# Shaping a minibinder against a ribonuclease P protein

The target is the protein component of ribonuclease P from a Flavobacteriales bacterium, and the binder is an 88-residue miniprotein.

Target sequence: MELNYVFPKSEKLTHQKLFDVLFKTGNRAFQYPVLAIWSYADLQHDVRAQIGFSAPKKHFKKAHDRNRIKRWIRESYRTQSGDLKNTLLQKNKQIVIHFITVKNDNISFDLIQPKIKLLLNEITEQVMNAE

Starting binder: MSEDLKKLIELLTELNKLLASEDPLDVDRFNDLIDEIHDTQKKLFESPFAAKIPLPGGPDNVLEFEIKDGKKTARVMLAGVKARWDFN

The predicted pose of the binder on its target:
């Protein structure tokens, strides 16, 4: 089952609280220059996952660069998340994932796309191996 | 082995422990480590060398400096995590 990612306007305050908890206690996978932090969650919609993205201003000064990186991660997730979503459906689990880019001077879609695939495979493996 | 290379190996060893740990991620330390690794690697790029150096923490953990087509890169491979630094 493939569901479109949805980020409702009303989640901004709740999203910040989730980000704080996620950063402190979330499971992690890292494929330089992308860190994924994820956790199981109870989501209100019939979706398997909700996704957040950040490209911190500390590392990426120009807004158009940050927006471009976020688009690359979103597209990479959209096209490569099928196995994860099928595994989550099979296990009857829901997750939240936040992708964070860290400092990298040569970031590009050709760099990001395979890194997102590796991260999704790592998360899928962890979900499959959970009892 | 140079002081900068010893420092880089120590930083990468700590990064591996931080990412592999079951403890909550210390995000502030993680960001500081990435900044220090980046800065230390830039210093090493001032030296003309190529090397492949095993890292602690697993058989697939390696630091590699490469010169190809006149471009210097540094590549790091950590068990369960793949990281690559490419510096001009």
């Amino acid at each position: 089952m493939e569901l479109n990612y949805v980020f409702p306007k009303s989640e901004k305050l709740t999203h910040q609280k989730l980000f704080d908890v996620l950063f402190k206690t979330g499971n992690r996978a890292f494929q330089y220059p992308v860190l994924a932090i994820w956790s199981y969650a109870d989501l209100q919609h019939d979706v398997r996952a909700q996704i957040g993205f950040s490209a911190p201003k500390k590392h990426f000064k120009k807004a158009h660069d940050r927006n471009r990186i976020k688009r690359w991660i979103r597209e990479s997730y959209r096209t490569q998340s099928g196995d994860l979503k099928n595994t989550l459906l099979q296990k009857n689990k829901q997750i939240v994932i936040h992708f964070i880019t860290v400092k990298n001077d040569n970031i590009s879609f050709d760099l990001i796309q395979p890194k997102i695939k590796l991260l999704l495979n790592e998360i899928t493996e962890q979900v499959m191996n959970a009892e | 082995m140079s002081e900068d290379l010893k420092k880089l190996i120590e930083l990468l060893t700590e990064l591996n422990k931080l990412l592999a740990s079951e403890d909550p991620l210390d995000v502030d330390r993680f960001n500081d480590l990435i900044d220090e690794i980046h800065d230390t690697q830039k210093k090493l790029f001032e030296s003309p060398f190529a090397a492949k150096i095993p890292l602690p923490g697993g058989p697939d953990n390696v630091l590699e400096f490469e010169i190809k087509d006149g471009k210097k890169t540094a590549r790091v491979m950590l068990a369960g995590v793949k990281a690559r630094w490419d510096f001009n």

The site on the target includes strand residues Arg28 to Gln31, Leu35 and Ile100, loop residues Tyr32, Lys58, His59, Val102 and Lys103, and helix residues Phe23, Lys24, Lys115 and Glu122. All structures and outcomes here come from computer models judged at the interface, and none is measured.

Each design adds mutations to the parent sequence, the best binder so far, and is compared with it. Both chains have a Phe30, so watch whose is meant.

## 1. What do Phe30Ile in helix 2 and Ala83Trp in strand 4 do?

Prediction: The pair weakens binding. One aromatic ring is removed and another added, but neither the starting binder nor this design docks reliably, so contacts cannot explain the difference.

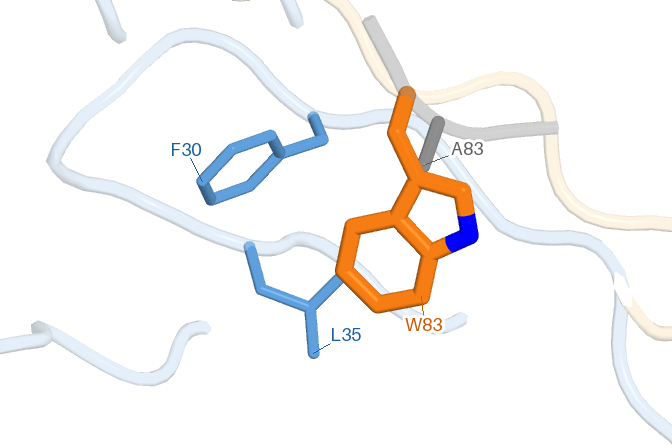
Ala83Trp near target Phe30 and Leu35, with the old binder laid onto the new pose; in close-ups the old side chain is gray, the new one orange and target residues blue. Throughout, dashed lines are the polar contacts of just the one model drawn; the description keeps to bonds found in a majority of the models.

## 2. How do Glu22Lys in a loop and Arg84Met in strand 4 fare?

Prediction: The design scores above the parent sequence and replaces it. A docked pose emerges, with binder Lys22 grazing target Lys24, and binder Met84 brushing target Phe30, Gln31, Tyr32 and Lys115. Such faint contacts do not reveal which mutation helps.

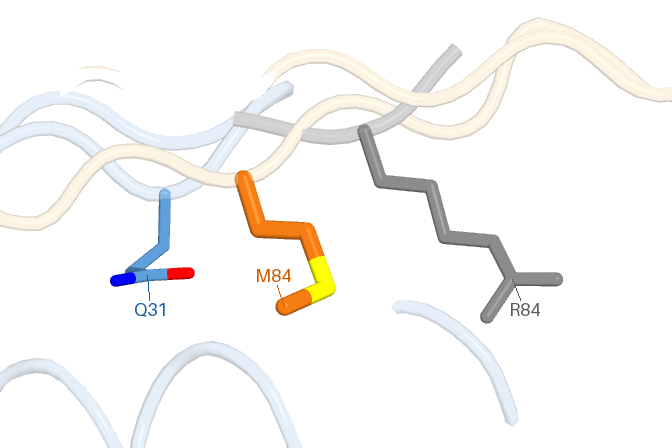
Arg84Met beside target Gln31, with the old binder laid onto the new pose.

## 3. What follows from Ala83Met and Met84Arg, neighbors in strand 4?

Prediction: The modelled interaction gets much stronger, and this becomes the parent sequence. Binder Met83 rests against target Phe30, as alanine did, but offers more hydrophobic surface. The restored Arg84 lies against target Gln31 and forms backbone hydrogen bonds with target Phe30 and Tyr32, as paired strands do.

The pose shifts, bringing binder Pro24 onto target Phe23 and binder Val27 onto target Ile100. The starting binder also had Arg84, so the gain probably depends on its combination with Met83, Lys22 or both.

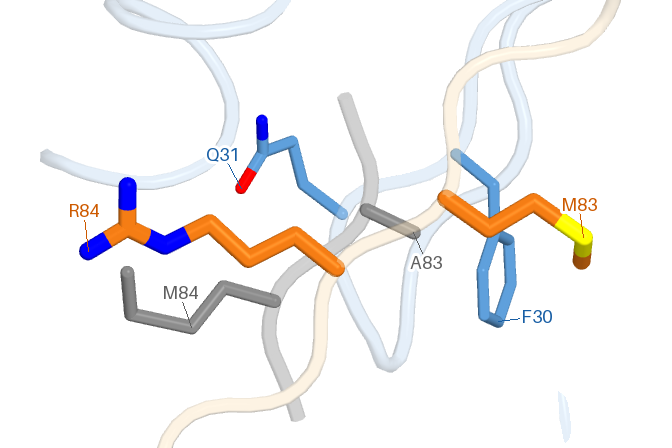
Met84Arg and Ala83Met with target Phe30 and Gln31.

## 4. What about Leu25Ala in the loop and Val27Arg in helix 2?

Prediction: Binding weakens sharply, and no reliable pose remains. Binder Leu25 made a backbone hydrogen bond with target Phe23, while binder Val27 nestled against target Phe23 and Ile100. A long, charged arginine probably suits that oily patch poorly, though shortening the leucine may also matter.

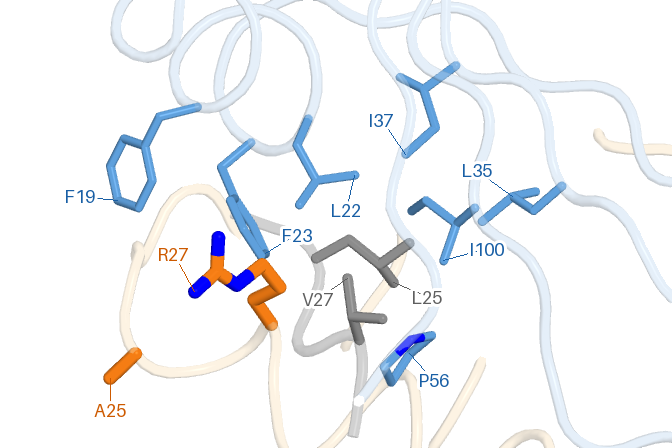
Val27Arg and Leu25Ala among target residues including Phe23, Leu35, Ile37 and Ile100.

## 5. How does the binder respond to Phe30Tyr in helix 2 and Lys82Asp in strand 4?

Prediction: These mutations are harmful. Binder Phe30 touched target Phe30, Leu35 and Val102, whereas tyrosine, with its polar hydroxyl, keeps only Leu35. Binder Asp82 loses lysine's backbone bond to target Phe30 and its salt bridge to target Glu122, which an acid would be expected to repel. Bonds to target Lys103 also disappear.

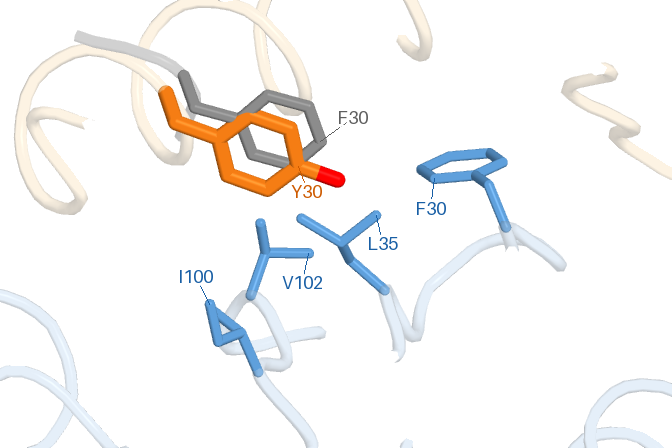
Phe30Tyr with target Phe30, Leu35, Ile100 and Val102.

## 6. Where do Leu19Trp in helix 1 and Asp32Ser in helix 2 lead?

Prediction: The design scores below the parent sequence. Binder Trp19 keeps leucine's backbone hydrogen bond to target Arg28 and spreads over target Arg28, Ala29, Phe30 and Leu35. However, binder Ser32 gives up the salt bridge to target Lys58, and the shifted pose loses binder Pro24's and Leu25's hold on target Phe23. The new packing apparently does not repay these losses.

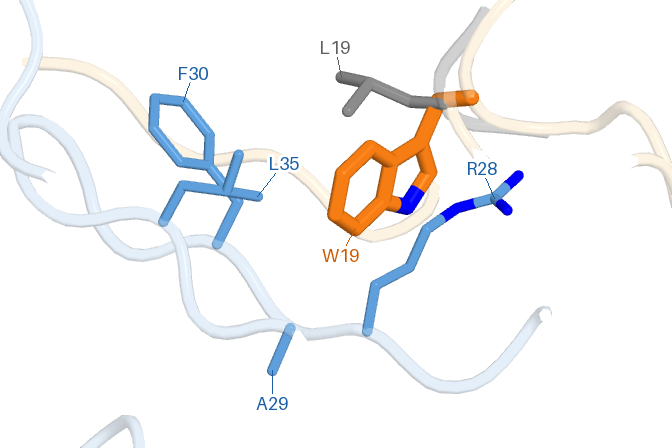
Leu19Trp with target Arg28, Ala29, Phe30 and Leu35, the old binder laid onto the new pose.

## 7. What happens with Phe30Leu and Ile34Phe, a turn apart in helix 2?

Prediction: The modelled interaction gets far weaker, with no dependable docking. Binder Phe30 and Ile34 both leaned on target Phe30 and Val102, with Ile34 also reaching target Tyr32. The replacements are still hydrophobic, which suggests that shape matters here too.

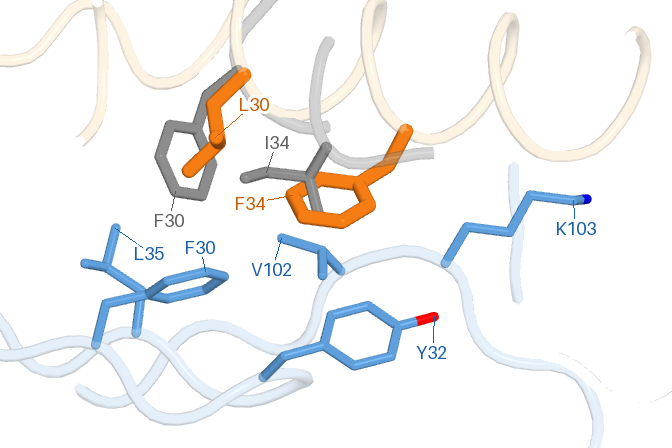
Ile34Phe and Phe30Leu with target Phe30, Tyr32, Leu35 and Val102.

## 8. And Phe30Leu with Arg84Gly in strand 4?

Prediction: This pair greatly weakens binding, and the pose becomes uncertain. Leucine lacks the ring that met target Phe30, Leu35 and Val102. Glycine has no side chain to lay against target Gln31, and its flexibility may loosen the strand pairing.

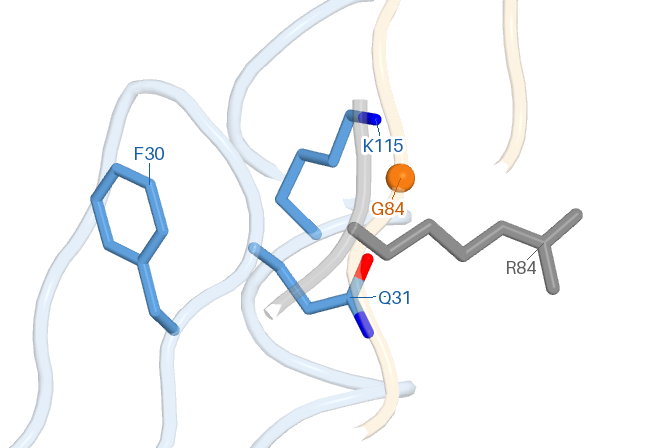
Arg84Gly with target Phe30, Gln31 and Lys115.

## 9. What comes of Asp35Glu in helix 2 and Lys82Arg in strand 4?

Prediction: The mutations are harmless but bring no clear gain, so the parent sequence stays. Binder Arg82 preserves the backbone bond to target Phe30 and the salt bridge to target Glu122, and also presses against that glutamate. Binder Glu35 only skims target Lys103, where aspartate formed a salt bridge. Either both changes are minor or they cancel.

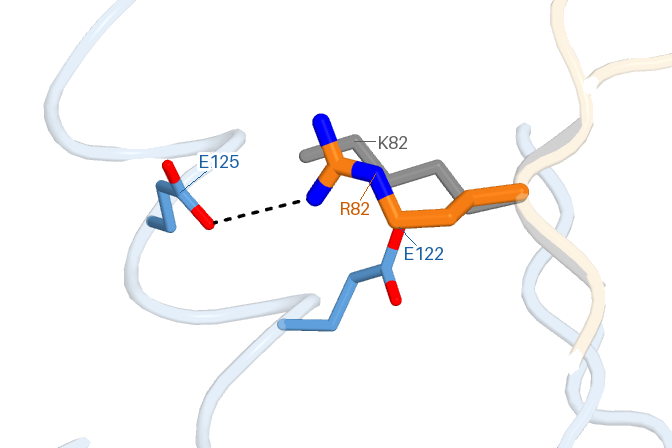
Lys82Arg with target Glu122 and Glu125.

## 10. How do Phe30Lys in helix 2 and Asp86Ile in strand 4 compare with the parent sequence?

Prediction: They score far below it, and the model cannot place the binder with confidence. Lysine brings charge to a position that faced hydrophobic target residues, while isoleucine removes binder Asp86's salt bridge to target Lys115. Either mismatch could be responsible.

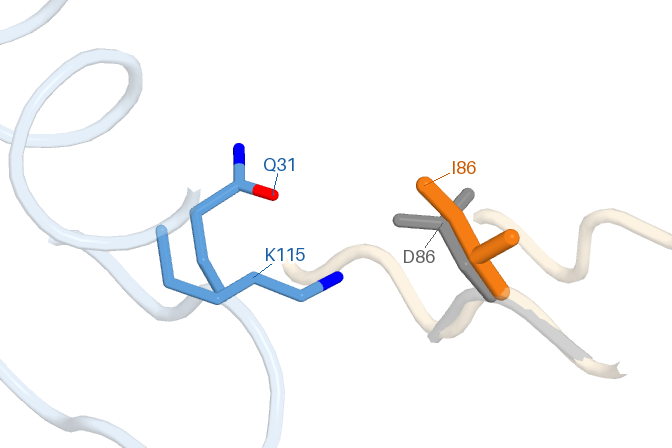
Asp86Ile with target Gln31 and Lys115, the variant laid onto the earlier design's pose.

## 11. What is the effect of Phe30Val and Asn31His, adjacent in helix 2?

Prediction: Binding is much weaker, and no settled pose is found. Valine probably cannot fill the space the binder's phenylalanine occupied. Binder Asn31 fitted against target His59 and Val102 and hydrogen-bonded to the backbone of target Lys103, an arrangement a bulkier histidine may not reproduce.

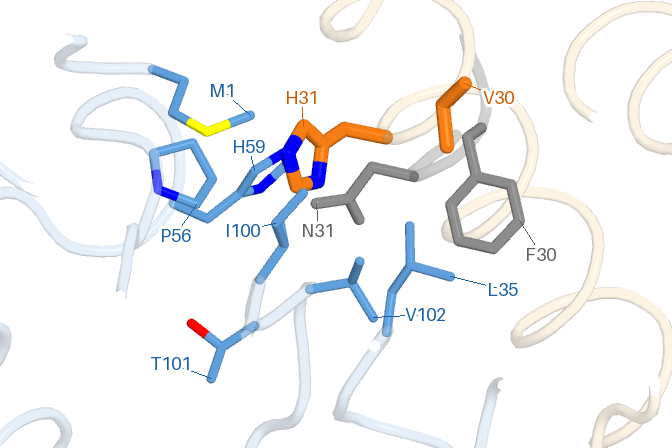
Asn31His and Phe30Val with target residues including Leu35, His59, Ile100 and Val102.

## 12. What do the loop mutations Asp23Phe and Leu25Met bring?

Prediction: They are very harmful. Binder Asp23 only brushed target Phe23 and Lys24, and phenylalanine merely grazes the latter. Binder Met25 loses the backbone bond to target Phe23 and just reaches target Leu35. Binder Pro24 also leaves target Phe23, and binder Val27 leaves target Ile100, suggesting that the loop's conformation counts for more than added hydrophobicity.

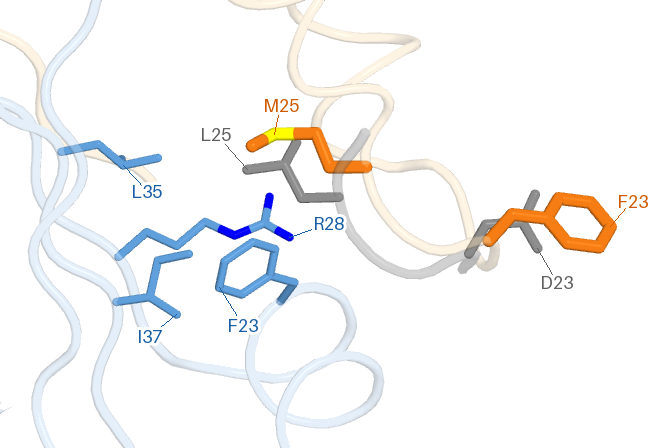
Leu25Met and Asp23Phe with target Phe23, Arg28, Leu35 and Ile37.

## 13. How about Lys22Tyr in the loop and Met83Phe in strand 4?

Prediction: The design falls far below the parent sequence. Locally little changes: binder Tyr22 still skims target Lys24, and binder Phe83 still meets target Phe30. Yet binder Lys82 loses its salt bridge to target Glu122, and binder Arg84 its backbone bond to target Phe30. The rigid ring may displace the strand, although Tyr22 could contribute.

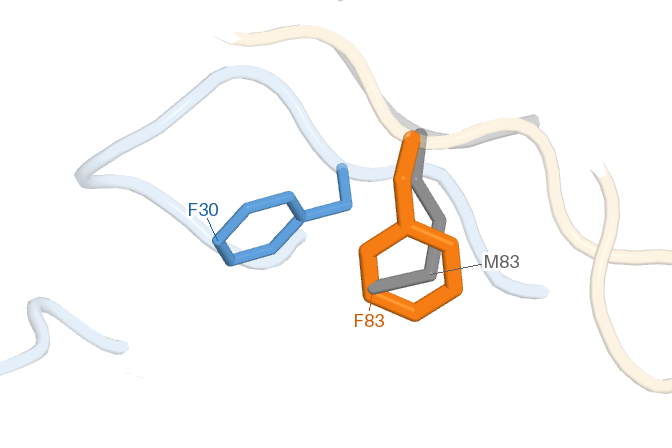
Met83Phe beside target Phe30.

## 14. What results from Leu19Met in helix 1 and Asn31Gln in helix 2?

Prediction: The modelled interaction weakens greatly. Binder Met19 touches target Phe23 in place of the backbone bond to target Arg28. Binder Gln31 sits against target Pro56, His59 and Val102 but misses the backbone of target Lys103, and binder Asp35's salt bridge to that lysine goes too. Glutamine's extra carbon may put its amide out of position.

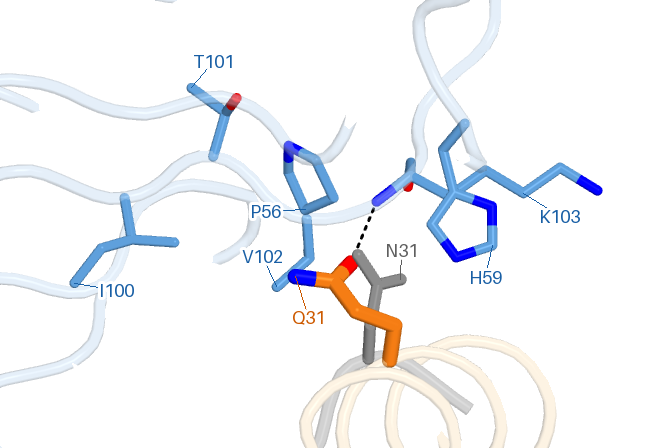
Asn31Gln with target residues including Pro56, His59, Val102 and Lys103.

## 15. How do Asp32Gln and Ile34Tyr in helix 2 turn out?

Prediction: Binding weakens by a large margin, and the binder docks differently. Neutral Gln32 loses the salt bridge to target Lys58 and finds no lasting partner. Binder Tyr34 leaves target Phe30, Tyr32 and Val102 for target Lys103, Asn104 and Asp105, hydrogen-bonding to the backbone of Asp105. As with phenylalanine, a ring may be too large for isoleucine's niche.

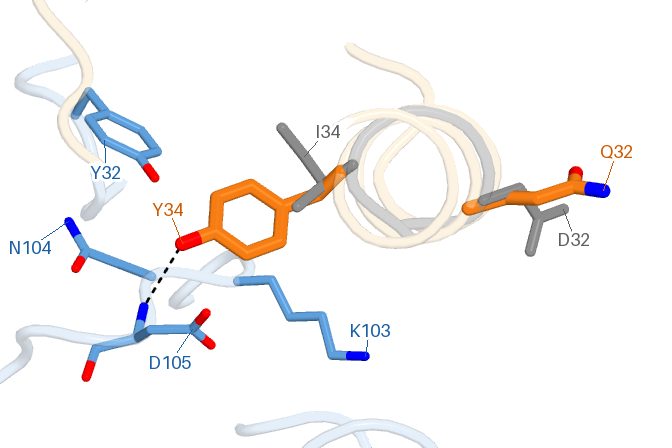
Ile34Tyr and Asp32Gln with target Tyr32, Lys103, Asn104 and Asp105, the old binder laid onto the new pose.

## 16. What do Lys82Asp and Arg84Ser do together in strand 4?

Prediction: They are severely harmful, leaving no trustworthy pose. Both binder positions paired with the target's backbone. Aspartate reverses the charge that faced target Glu122, and serine is probably too short to cover target Gln31 as arginine did.

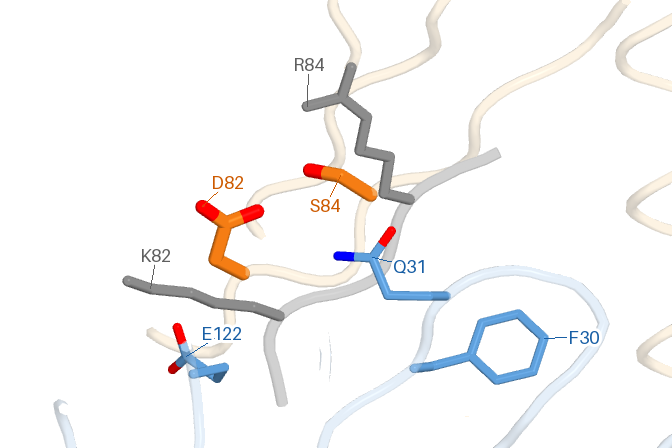
Arg84Ser and Lys82Asp with target Phe30, Gln31 and Glu122, the variant laid onto the earlier design's pose.

## 17. What about Leu19Phe in helix 1 and Asp35Asn in helix 2?

Prediction: The design scores about level with the parent sequence, which is kept. Binder Phe19 retains the backbone bond to target Arg28 and adds packing against it. Binder Asn35 loses the salt bridge, only brushing target Val102 and Lys103. New contacts, from binder Val27 to target Pro56 and binder Asp32 to target His59, may compensate.

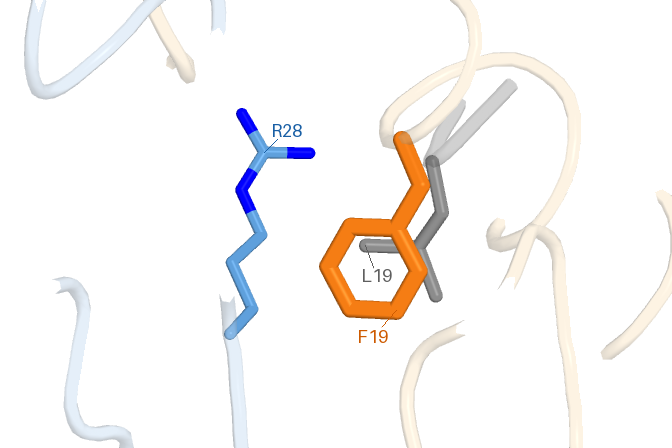
Leu19Phe beside target Arg28.

## What this target wants

Design 3 is the best overall. It differs from the start only by Glu22Lys and Ala83Met, yet docks confidently and is predicted to bind far more strongly.

Final binder: MSEDLKKLIELLTELNKLLASKDPLDVDRFNDLIDEIHDTQKKLFESPFAAKIPLPGGPDNVLEFEIKDGKKTARVMLAGVKMRWDFN

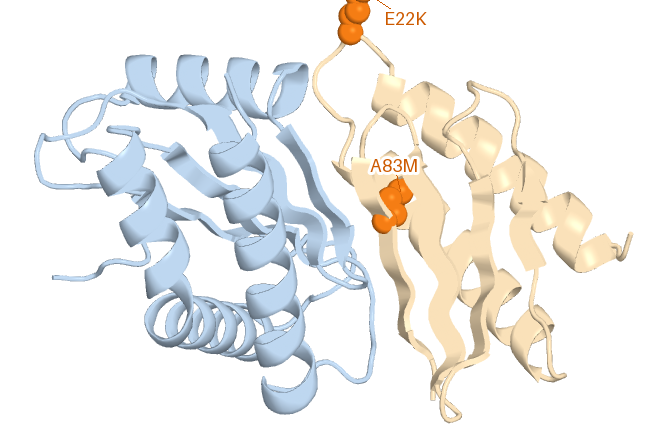
The final complex, with the target pale blue, the binder pale orange and side chains that differ from the start as orange spheres.

Mutations came in pairs, so lessons about single positions are inferences. The predictions favor a binder whose strand 4 pairs with the target's backbone at Phe30 and Tyr32. That strand does best with lysine or arginine at 82 facing target Glu122, flexible Met83 against target Phe30, long Arg84 along target Gln31, and acidic Asp86 by target Lys115.

In helix 2, they favor hydrophobic Val27, Phe30 and Ile34 covering target Phe23, Phe30, Leu35, Ile100 and Val102. Every design that replaced the binder's Phe30 scored lower. Alongside, short Asn31 reaches the backbone of target Lys103, Asp32 pairs with target Lys58, and the binder's Pro24 and Leu25 hold target Phe23. Binder position 35 appears more forgiving.

The models argue against charge in the hydrophobic patch, an acid at binder position 82, very small residues at 84, rings at 34 or 83, and new packing that costs existing backbone hydrogen bonds.